# Editing an antibody against a Serratia NIPSNAP protein

The target was a NIPSNAP family protein from Serratia: MTQVVEILQYRLKAGSGERFHTIMQEHSVPLHNQAGLVVLEYGLSLHASDAYYLMRLFDGVDEMEQVLHHFYHSSAWRAGPRAEIVALIEESHRVVLPYKNGTLPLVD

The starting antibody Fv, with each chain numbered sequentially: VH: EVQLVESGGGLVQPGGSLRLSCAASGFTFSDYWMHWVRQAPGKGLEWVASIEYENDLKYYADSVKGRFTISADTSKNTAYLQMNSLRAEDTAVYYCARDSGYGMDYWGQGTLVTVSS VL: DIQMTQSPSSLSASVGDRVTITCRASQRLNIFDSVAWYQQKPGKAPKLLIYSDKFLYSGVPSRFSGSRSGTDFTLTISSLQPEDFATYYCQQDRGGEQYTFGQGTKVEIK

Predicted starting complex, target first:
Amino acid sequence: MTQVVEILQYRLKAGSGERFHTIMQEHSVPLHNQAGLVVLEYGLSLHASDAYYLMRLFDGVDEMEQVLHHFYHSSAWRAGPRAEIVALIEESHRVVLPYKNGTLPLVD
Amino acid sequence: EVQLVESGGGLVQPGGSLRLSCAASGFTFSDYWMHWVRQAPGKGLEWVASIEYENDLKYYADSVKGRFTISADTSKNTAYLQMNSLRAEDTAVYYCARDSGYGMDYWGQGTLVTVSS
Amino acid sequence: DIQMTQSPSSLSASVGDRVTITCRASQRLNIFDSVAWYQQKPGKAPKLLIYSDKFLYSGVPSRFSGSRSGTDFTLTISSLQPEDFATYYCQQDRGGEQYTFGQGTKVEIK
């Protein structure tokens, strides 16, 4: 199985970066850990206070999609952070990359 | 094995009330989302309401907000839909459905509600 | 709220035909939301076919498939069988908060 890294880029509502990060730190990431999902990194983008990233590790694209479907439809997610997270996100973008030797791939 | 049985449908005048029941067997319904979905004669499916009991989550379609109330009695393994201020456009077969997070995978047979003078 | 518009509203096809049904969301769904597909025969409750855009529900034949492109969601039946003549509904969920069905697509024998 080839591991993949999902990279999410969020554009947030203006002025909401710190609040969003608090929700990620206190609620969303702990819930990921409890569900057995692997969060590699997350945080505010260095270039803008309303840009945010999340990197997660999976054992393939199909496994990623099935695991995330189950996680986002769980009662813990829906009763927890979902409502405020969705309210703060204006756009989201996803790329999925191979994850080799514990690192992101490099172009020759 | 998994069964959902709706009851409580009937003929009611506009402005009246009905209470629908969805009796579940073959599973503990409090472990699942439960939904009400209706279908007017000759028309498509319309979601009405949902409940997740453990966290007291209840959601309603805009067309029924303020008039319908979803609830559950875990001791009877039964979900309910209280329908008040009924209108002619509420006439439909009402289905209950189970949802384990993979969509509405088991449905009852439906109970007919007719709202007519 | 998100509206789901199905096309076509009906179609006629023969056994063995490839059938494609499209469902369009009125706005982009976020990564937390997905589309399911249901089959309904006259006088019967609907049956779940596809969840999370493309995954077959247990026991559903492999001739059914789903896909997503932007706001367009597609159900395909690769080789129509006699038991597939039915009405098909797409349904979006907003992570359990809201459920919206398309208006349905009736697949009839030609």

All structures and binding effects described here were predicted by computer, and none was measured in a laboratory.

## Step 1

The first edits were heavy-chain Leu57Ile and light-chain Ser52Gly and Gly95Arg. Leu57 had rested against target Ala79 and Ser52 against target His69, while Gly95 grazed target Tyr72, His73, Arg78 and Arg82.

The variant was predicted to lose much of the starting design's affinity and was dropped. No reliable bound structure emerged, though an arginine might have crowded or repelled the target's nearby arginines.

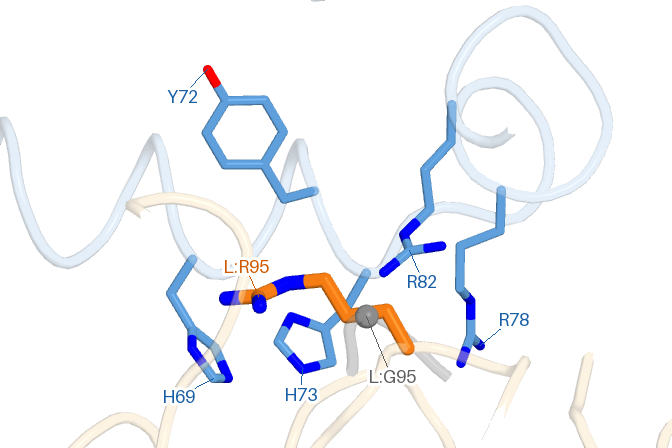
Light-chain Gly95Arg, with the old residue gray, the new one orange, and target His69, Tyr72, His73, Arg78 and Arg82 blue. Throughout, dashed lines are the polar contacts of just the one model drawn; a bond that most other predictions lack is treated as absent in the text.

## Step 2

Light-chain Ser34Asn, Phe55Ser and Gly95Gln came next. Ser34 had brushed target His69 and His73, Phe55 lay against target Glu65 and Gln66, and Gly95 sat near target Arg78 and Arg82.

The prediction marked this variant as strongly affinity-lowering. Its placement was uncertain, leaving lost aromatic contact or crowding at light-chain 95 as guesses.

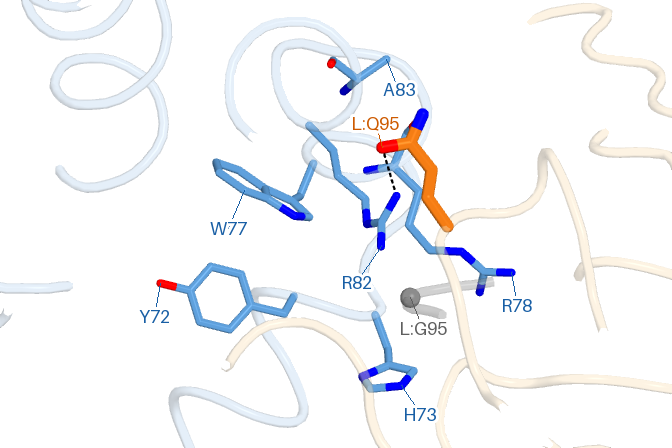
Light-chain Gly95Gln near target Tyr72, His73, Arg78 and Arg82.

## Step 3

This step combined light-chain Arg28His, Phe55Glu and Asp93Asn. Arg28 had no stable target contact, Phe55 covered target Glu65 and Gln66, and Asp93 hydrogen-bonded to target His73.

Predicted binding trailed far behind that of the running best. There was no dependable pose, but a glutamate beside target Asp62 and Glu65 would probably have been repelled.

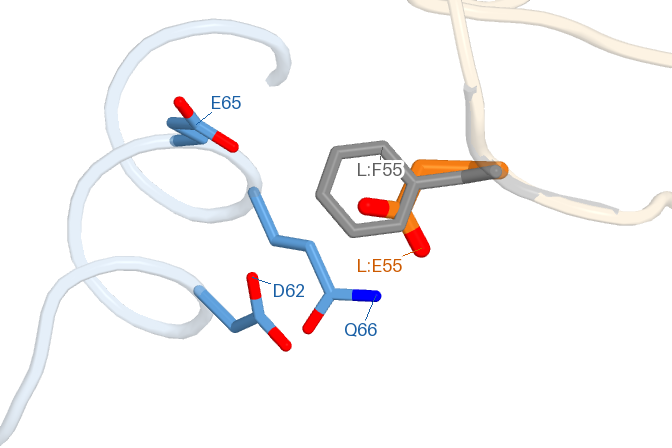
Light-chain Phe55Glu, overlaid on the earlier pose, with target Asp62, Glu65 and Gln66.

## Step 4

Light-chain Phe32Val was paired with light-chain Tyr99Phe. Phe32 had nestled among target Tyr72, Trp77, Ile85, Val86 and Ile89, whereas Tyr99 only skimmed target Arg78.

In the model, this binder badly underperformed the running best and could not be placed with confidence. Valine was plausibly too short to fill that hydrophobic patch, although the lost tyrosine hydroxyl may also have mattered.

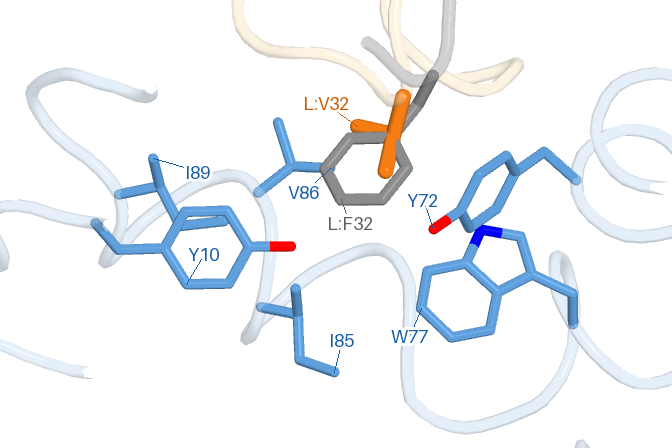
Light-chain Phe32Val among target Tyr72, Trp77, Ile85, Val86 and Ile89.

## Step 5

The edits were light-chain Ser34Val, Ser52Gly and Phe55His. Ser34 had lightly touched target His69 and His73, Ser52 leaned on His69, and Phe55 met target Glu65 and Gln66.

With these, the modelled binder appeared to bind less tightly. His55 contacted target Asp62, Glu65 and Gln66 and hydrogen-bonded to Glu65, but Val34 and Gly52 scarcely reached target His69. Looser packing there may have outweighed the new bond.

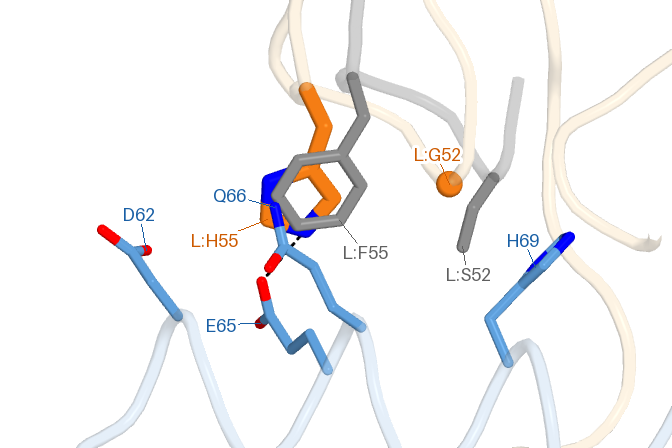
Light-chain Phe55His and Ser52Gly with target Asp62, Glu65, Gln66 and His69.

## Step 6

Heavy-chain Asp99Glu and Gly101Tyr joined light-chain Gly95Ala. Asp99 had no lasting target contact, the Gly101 backbone hydrogen-bonded to target His69, and Gly95 merely grazed the target.

The predicted effect was to strengthen binding, and this became the running best. Glu99 formed a salt bridge with target Arg78. Tyr101 kept the backbone bond, lay against target His70 and His73, and hydrogen-bonded to His70. Ala95 settled against target His73, Arg78 and Arg82, its backbone bonding to Arg78. Heavy-chain Glu52 lost its packing against target Ser75. Each larger residue seemed to close a gap, so none could take sole credit.

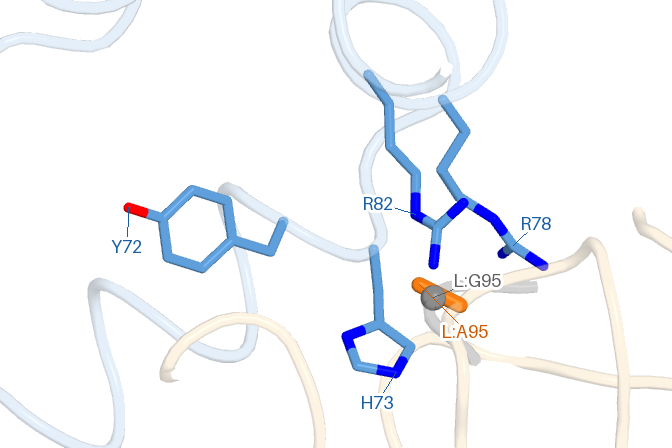
Light-chain Gly95Ala with target Tyr72, His73, Arg78 and Arg82.

## Step 7

Heavy-chain Glu52Asp accompanied light-chain Ser34Asn and Asp93Thr. Glu52 had just reached target Ser75, Ser34 brushed target His69 and His73, and Asp93 both pressed against and hydrogen-bonded to His73.

The variant was predicted to lose affinity. Yet Asp52, Asn34 and Thr93 hydrogen-bonded to target Ser75, His69 and His73, respectively. The contacts did not readily explain the result, though losing aspartate's charge and packing beside target His73 may have contributed.

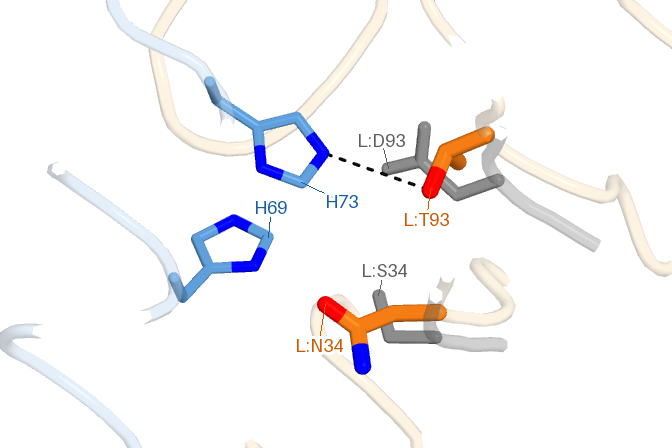
Light-chain Ser34Asn and Asp93Thr with target His69 and His73.

## Step 8

Next were heavy-chain Tyr101Ser and light-chain Ala95His and Glu97Tyr. Tyr101 had covered target His70 and His73, Ala95 fitted against target His73, Arg78 and Arg82, and Glu97 was salt-bridged to Arg82.

The computation classed this variant as affinity-lowering. Ser101 retained the hydrogen bonds but lost target His73, and His95 only skimmed target Arg82. Tyr97 reached target Ala83 and the Arg78 backbone, which probably failed to make up for the missing salt bridge and snug fit.

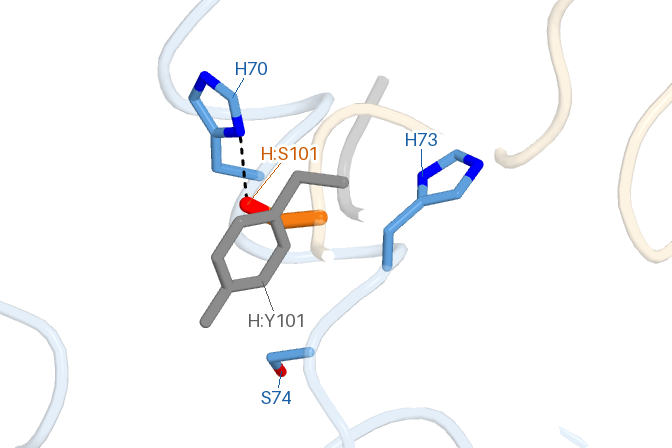
Heavy-chain Tyr101Ser with target His70, His73 and Ser74.

## Step 9

Heavy-chain Trp33Phe came with light-chain Gln98Thr. Trp33 had lain against target Arg78, while Gln98 made no consistent target contact.

Predicted binding surpassed that of the running best, and both edits were carried forward. Phe33 still met target Arg78, Thr98 remained without a stable contact, and the light-chain Ala95 backbone bond moved from target Arg78 to Arg82. A smaller ring apparently sufficed against the arginine, but the source of the gain was unclear.

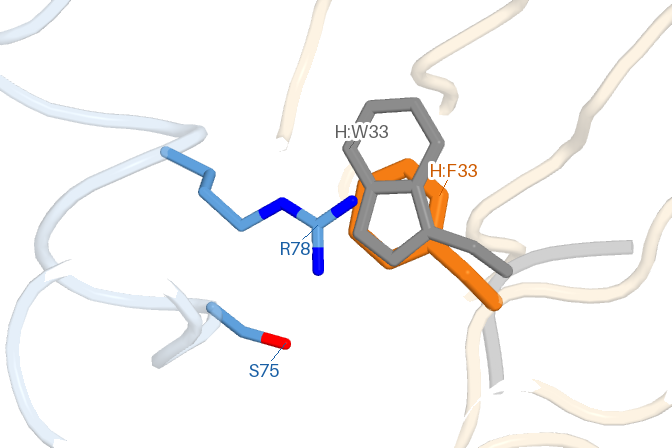
Heavy-chain Trp33Phe with target Ser75 and Arg78.

## Step 10

This step made heavy-chain Glu54Lys and light-chain Asp33Ser and Glu97Asp. Glu54 had no steady partner on the target, while Asp33 and Glu97 both formed salt bridges with target Arg82.

The binder bearing these edits outperformed the running best in the prediction and replaced it. Asp97 kept the bridge, while Lys54 and Ser33 made no lasting target contact. Heavy-chain Glu52 and Asn55 gained hydrogen bonds to target Ser75, and light-chain Ala95 settled against target Tyr72. A single acidic partner may have been enough for target Arg82, with the gain perhaps arising indirectly.

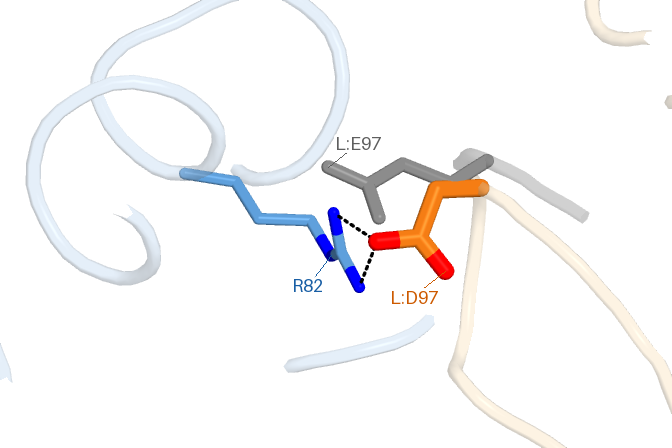
Light-chain Glu97Asp with target Arg82.

## Step 11

Heavy-chain Tyr102His was tried with light-chain Asn30Leu and Ser52Tyr. Tyr102 had grazed target His69, Asn30 grazed target Ser92, and Ser52 sat against His69.

With these edits, the modelled binder appeared to bind far less tightly. Tyr52 contacted target Glu65 and His69, Leu30 made only glancing contacts, and His102 made no stable ones. Elsewhere, light-chain Phe32 lost target Trp77, light-chain Tyr51 lost its bond to target Gln66, and heavy-chain Tyr101 lost target Ser74. Bulky Tyr52 may have nudged the interface out of alignment.

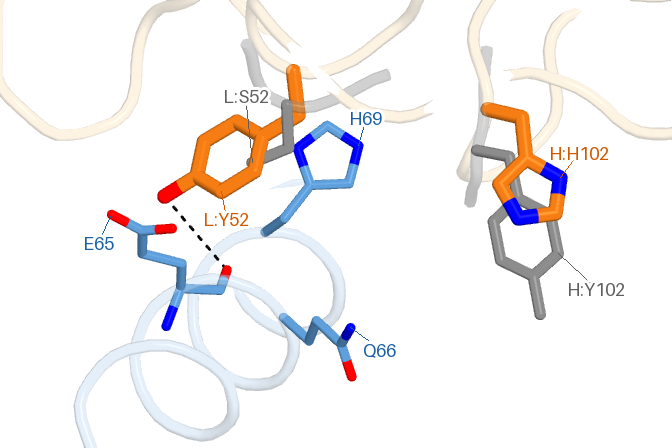
Light-chain Ser52Tyr and heavy-chain Tyr102His with target Glu65, Gln66 and His69.

## Step 12

The edits were heavy-chain Ser100Asn and Tyr101Ser and light-chain Ser52Phe. Ser100 had brushed target His73, Tyr101 spanned target His70, His73 and Ser74, and Ser52 touched target His69.

Their computed effect was to weaken binding greatly. Asn100 had no stable target contact, and Ser101 held only target His70. Phe52 spread over target Gln66, His69 and His70, while light-chain Tyr51 lost His69. Removing a useful ring and adding one where space was tight could both have hurt.

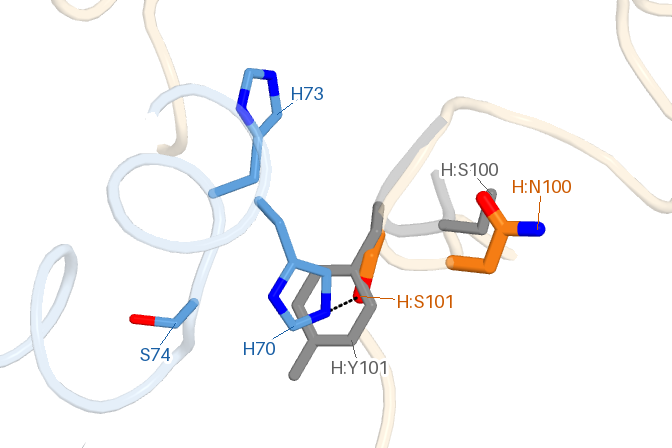
Heavy-chain Tyr101Ser and Ser100Asn with target His70, His73 and Ser74.

## Step 13

Heavy-chain Tyr102Phe joined light-chain Tyr51Trp and Phe55Ser. Tyr102 had skimmed target His69, and the framework residue Tyr51 leaned on His69 and hydrogen-bonded to target Gln66. Phe55 covered target Asp62, Glu65 and Gln66.

This variant was expected to lose affinity. Trp51 kept target His69 but not the Gln66 bond, and neither Phe102 nor Ser55 held the target steadily. A reduced grip on this helical stretch was the likely cost.

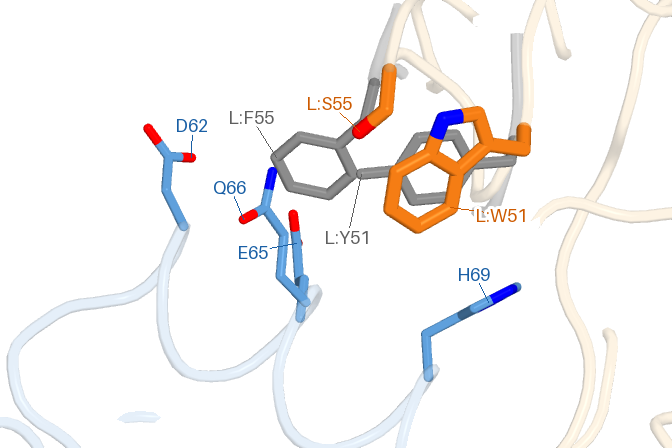
Light-chain Tyr51Trp and Phe55Ser with target Asp62, Glu65, Gln66 and His69.

## Step 14

Heavy-chain Ser100Tyr accompanied light-chain Lys54Tyr and Phe55Val. Ser100 had just reached target His73, Lys54 was salt-bridged to target Asp62 and Glu65, and Phe55 lay over those acids and Gln66.

The prediction labelled the variant strongly affinity-lowering. No trustworthy complex emerged, but removing the positive charge facing an acidic patch was one plausible cause.

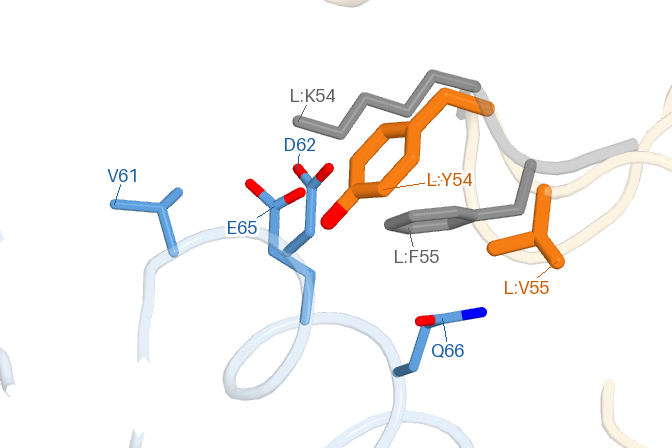
Light-chain Phe55Val and Lys54Tyr, overlaid on the earlier pose, with target Val61, Asp62, Glu65 and Gln66.

## Step 15

Heavy-chain Leu57Ile was paired with light-chain Asp97Ile. Leu57 had touched target Ala79, and Asp97 was salt-bridged to target Arg82.

Computed binding fell far short of that of the running best. Ile57 still met target Ala79, and Ile97 rested against target Arg82, which gained some hydrogen bonds and lost another. Leaving that arginine without an acidic partner seemed the likelier problem, though neither edit was tested alone.

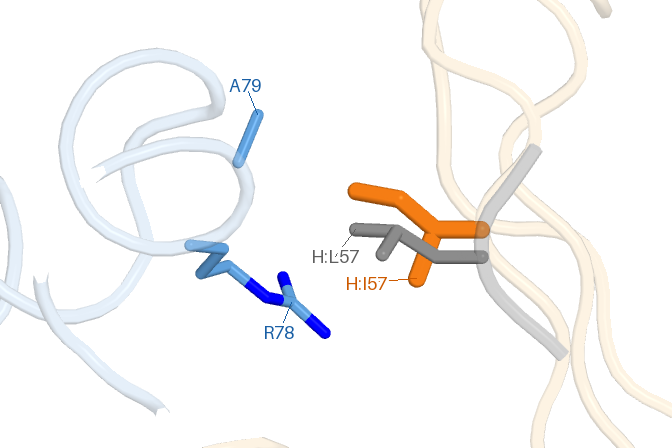
Heavy-chain Leu57Ile with target Arg78 and Ala79.

## The resulting design

The overall best came from step 10 and was predicted to bind far better than the start. It carried heavy-chain Trp33Phe, Glu54Lys, Asp99Glu and Gly101Tyr, plus light-chain Asp33Ser, Gly95Ala, Glu97Asp and Gln98Thr.

Its sequence: VH: EVQLVESGGGLVQPGGSLRLSCAASGFTFSDYFMHWVRQAPGKGLEWVASIEYKNDLKYYADSVKGRFTISADTSKNTAYLQMNSLRAEDTAVYYCARESYYGMDYWGQGTLVTVSS VL: DIQMTQSPSSLSASVGDRVTITCRASQRLNIFSSVAWYQQKPGKAPKLLIYSDKFLYSGVPSRFSGSRSGTDFTLTISSLQPEDFATYYCQQDRAGDTYTFGQGTKVEIK

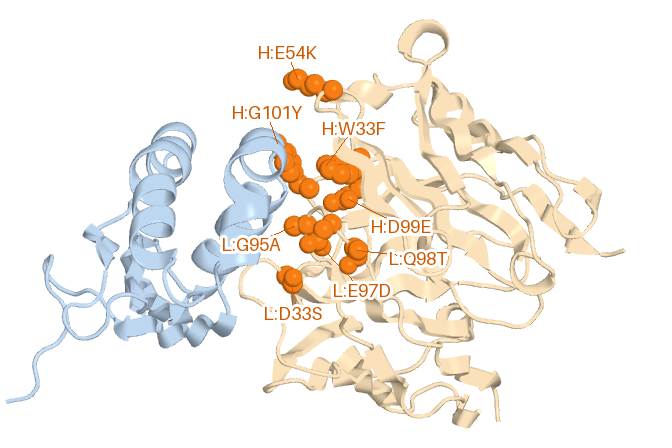
The final complex, with the target pale blue, the binder pale orange and side chains that differ from the start as orange spheres.

## What this target wants

Because edits always came in groups, each positional preference remained an inference. The predictions favored complementary charges: light-chain Lys54 facing target Asp62 and Glu65, heavy-chain Glu99 reaching target Arg78, and an acid at light-chain 97 for target Arg82.

They also favored well-placed rings. Light-chain Phe32 filled the hydrophobic patch around target Trp77, light-chain Tyr51 and Phe55 lined the helix around target Gln66, heavy-chain Tyr101 covered target His70 and His73, and heavy-chain Phe33 met target Arg78. Close to target His69 and His73, short side chains fared best: light-chain Ser52, Asp93 and Ala95.

The predictions argued against replacing light-chain Phe32 or Phe55, shrinking heavy-chain Tyr101, or neutralizing light-chain 54, 93 or 97. They also disfavored glycine or a ring at light-chain 52, and bulk at light-chain 95. New hydrogen bonds did not rescue predicted binding in variants that gave up these features.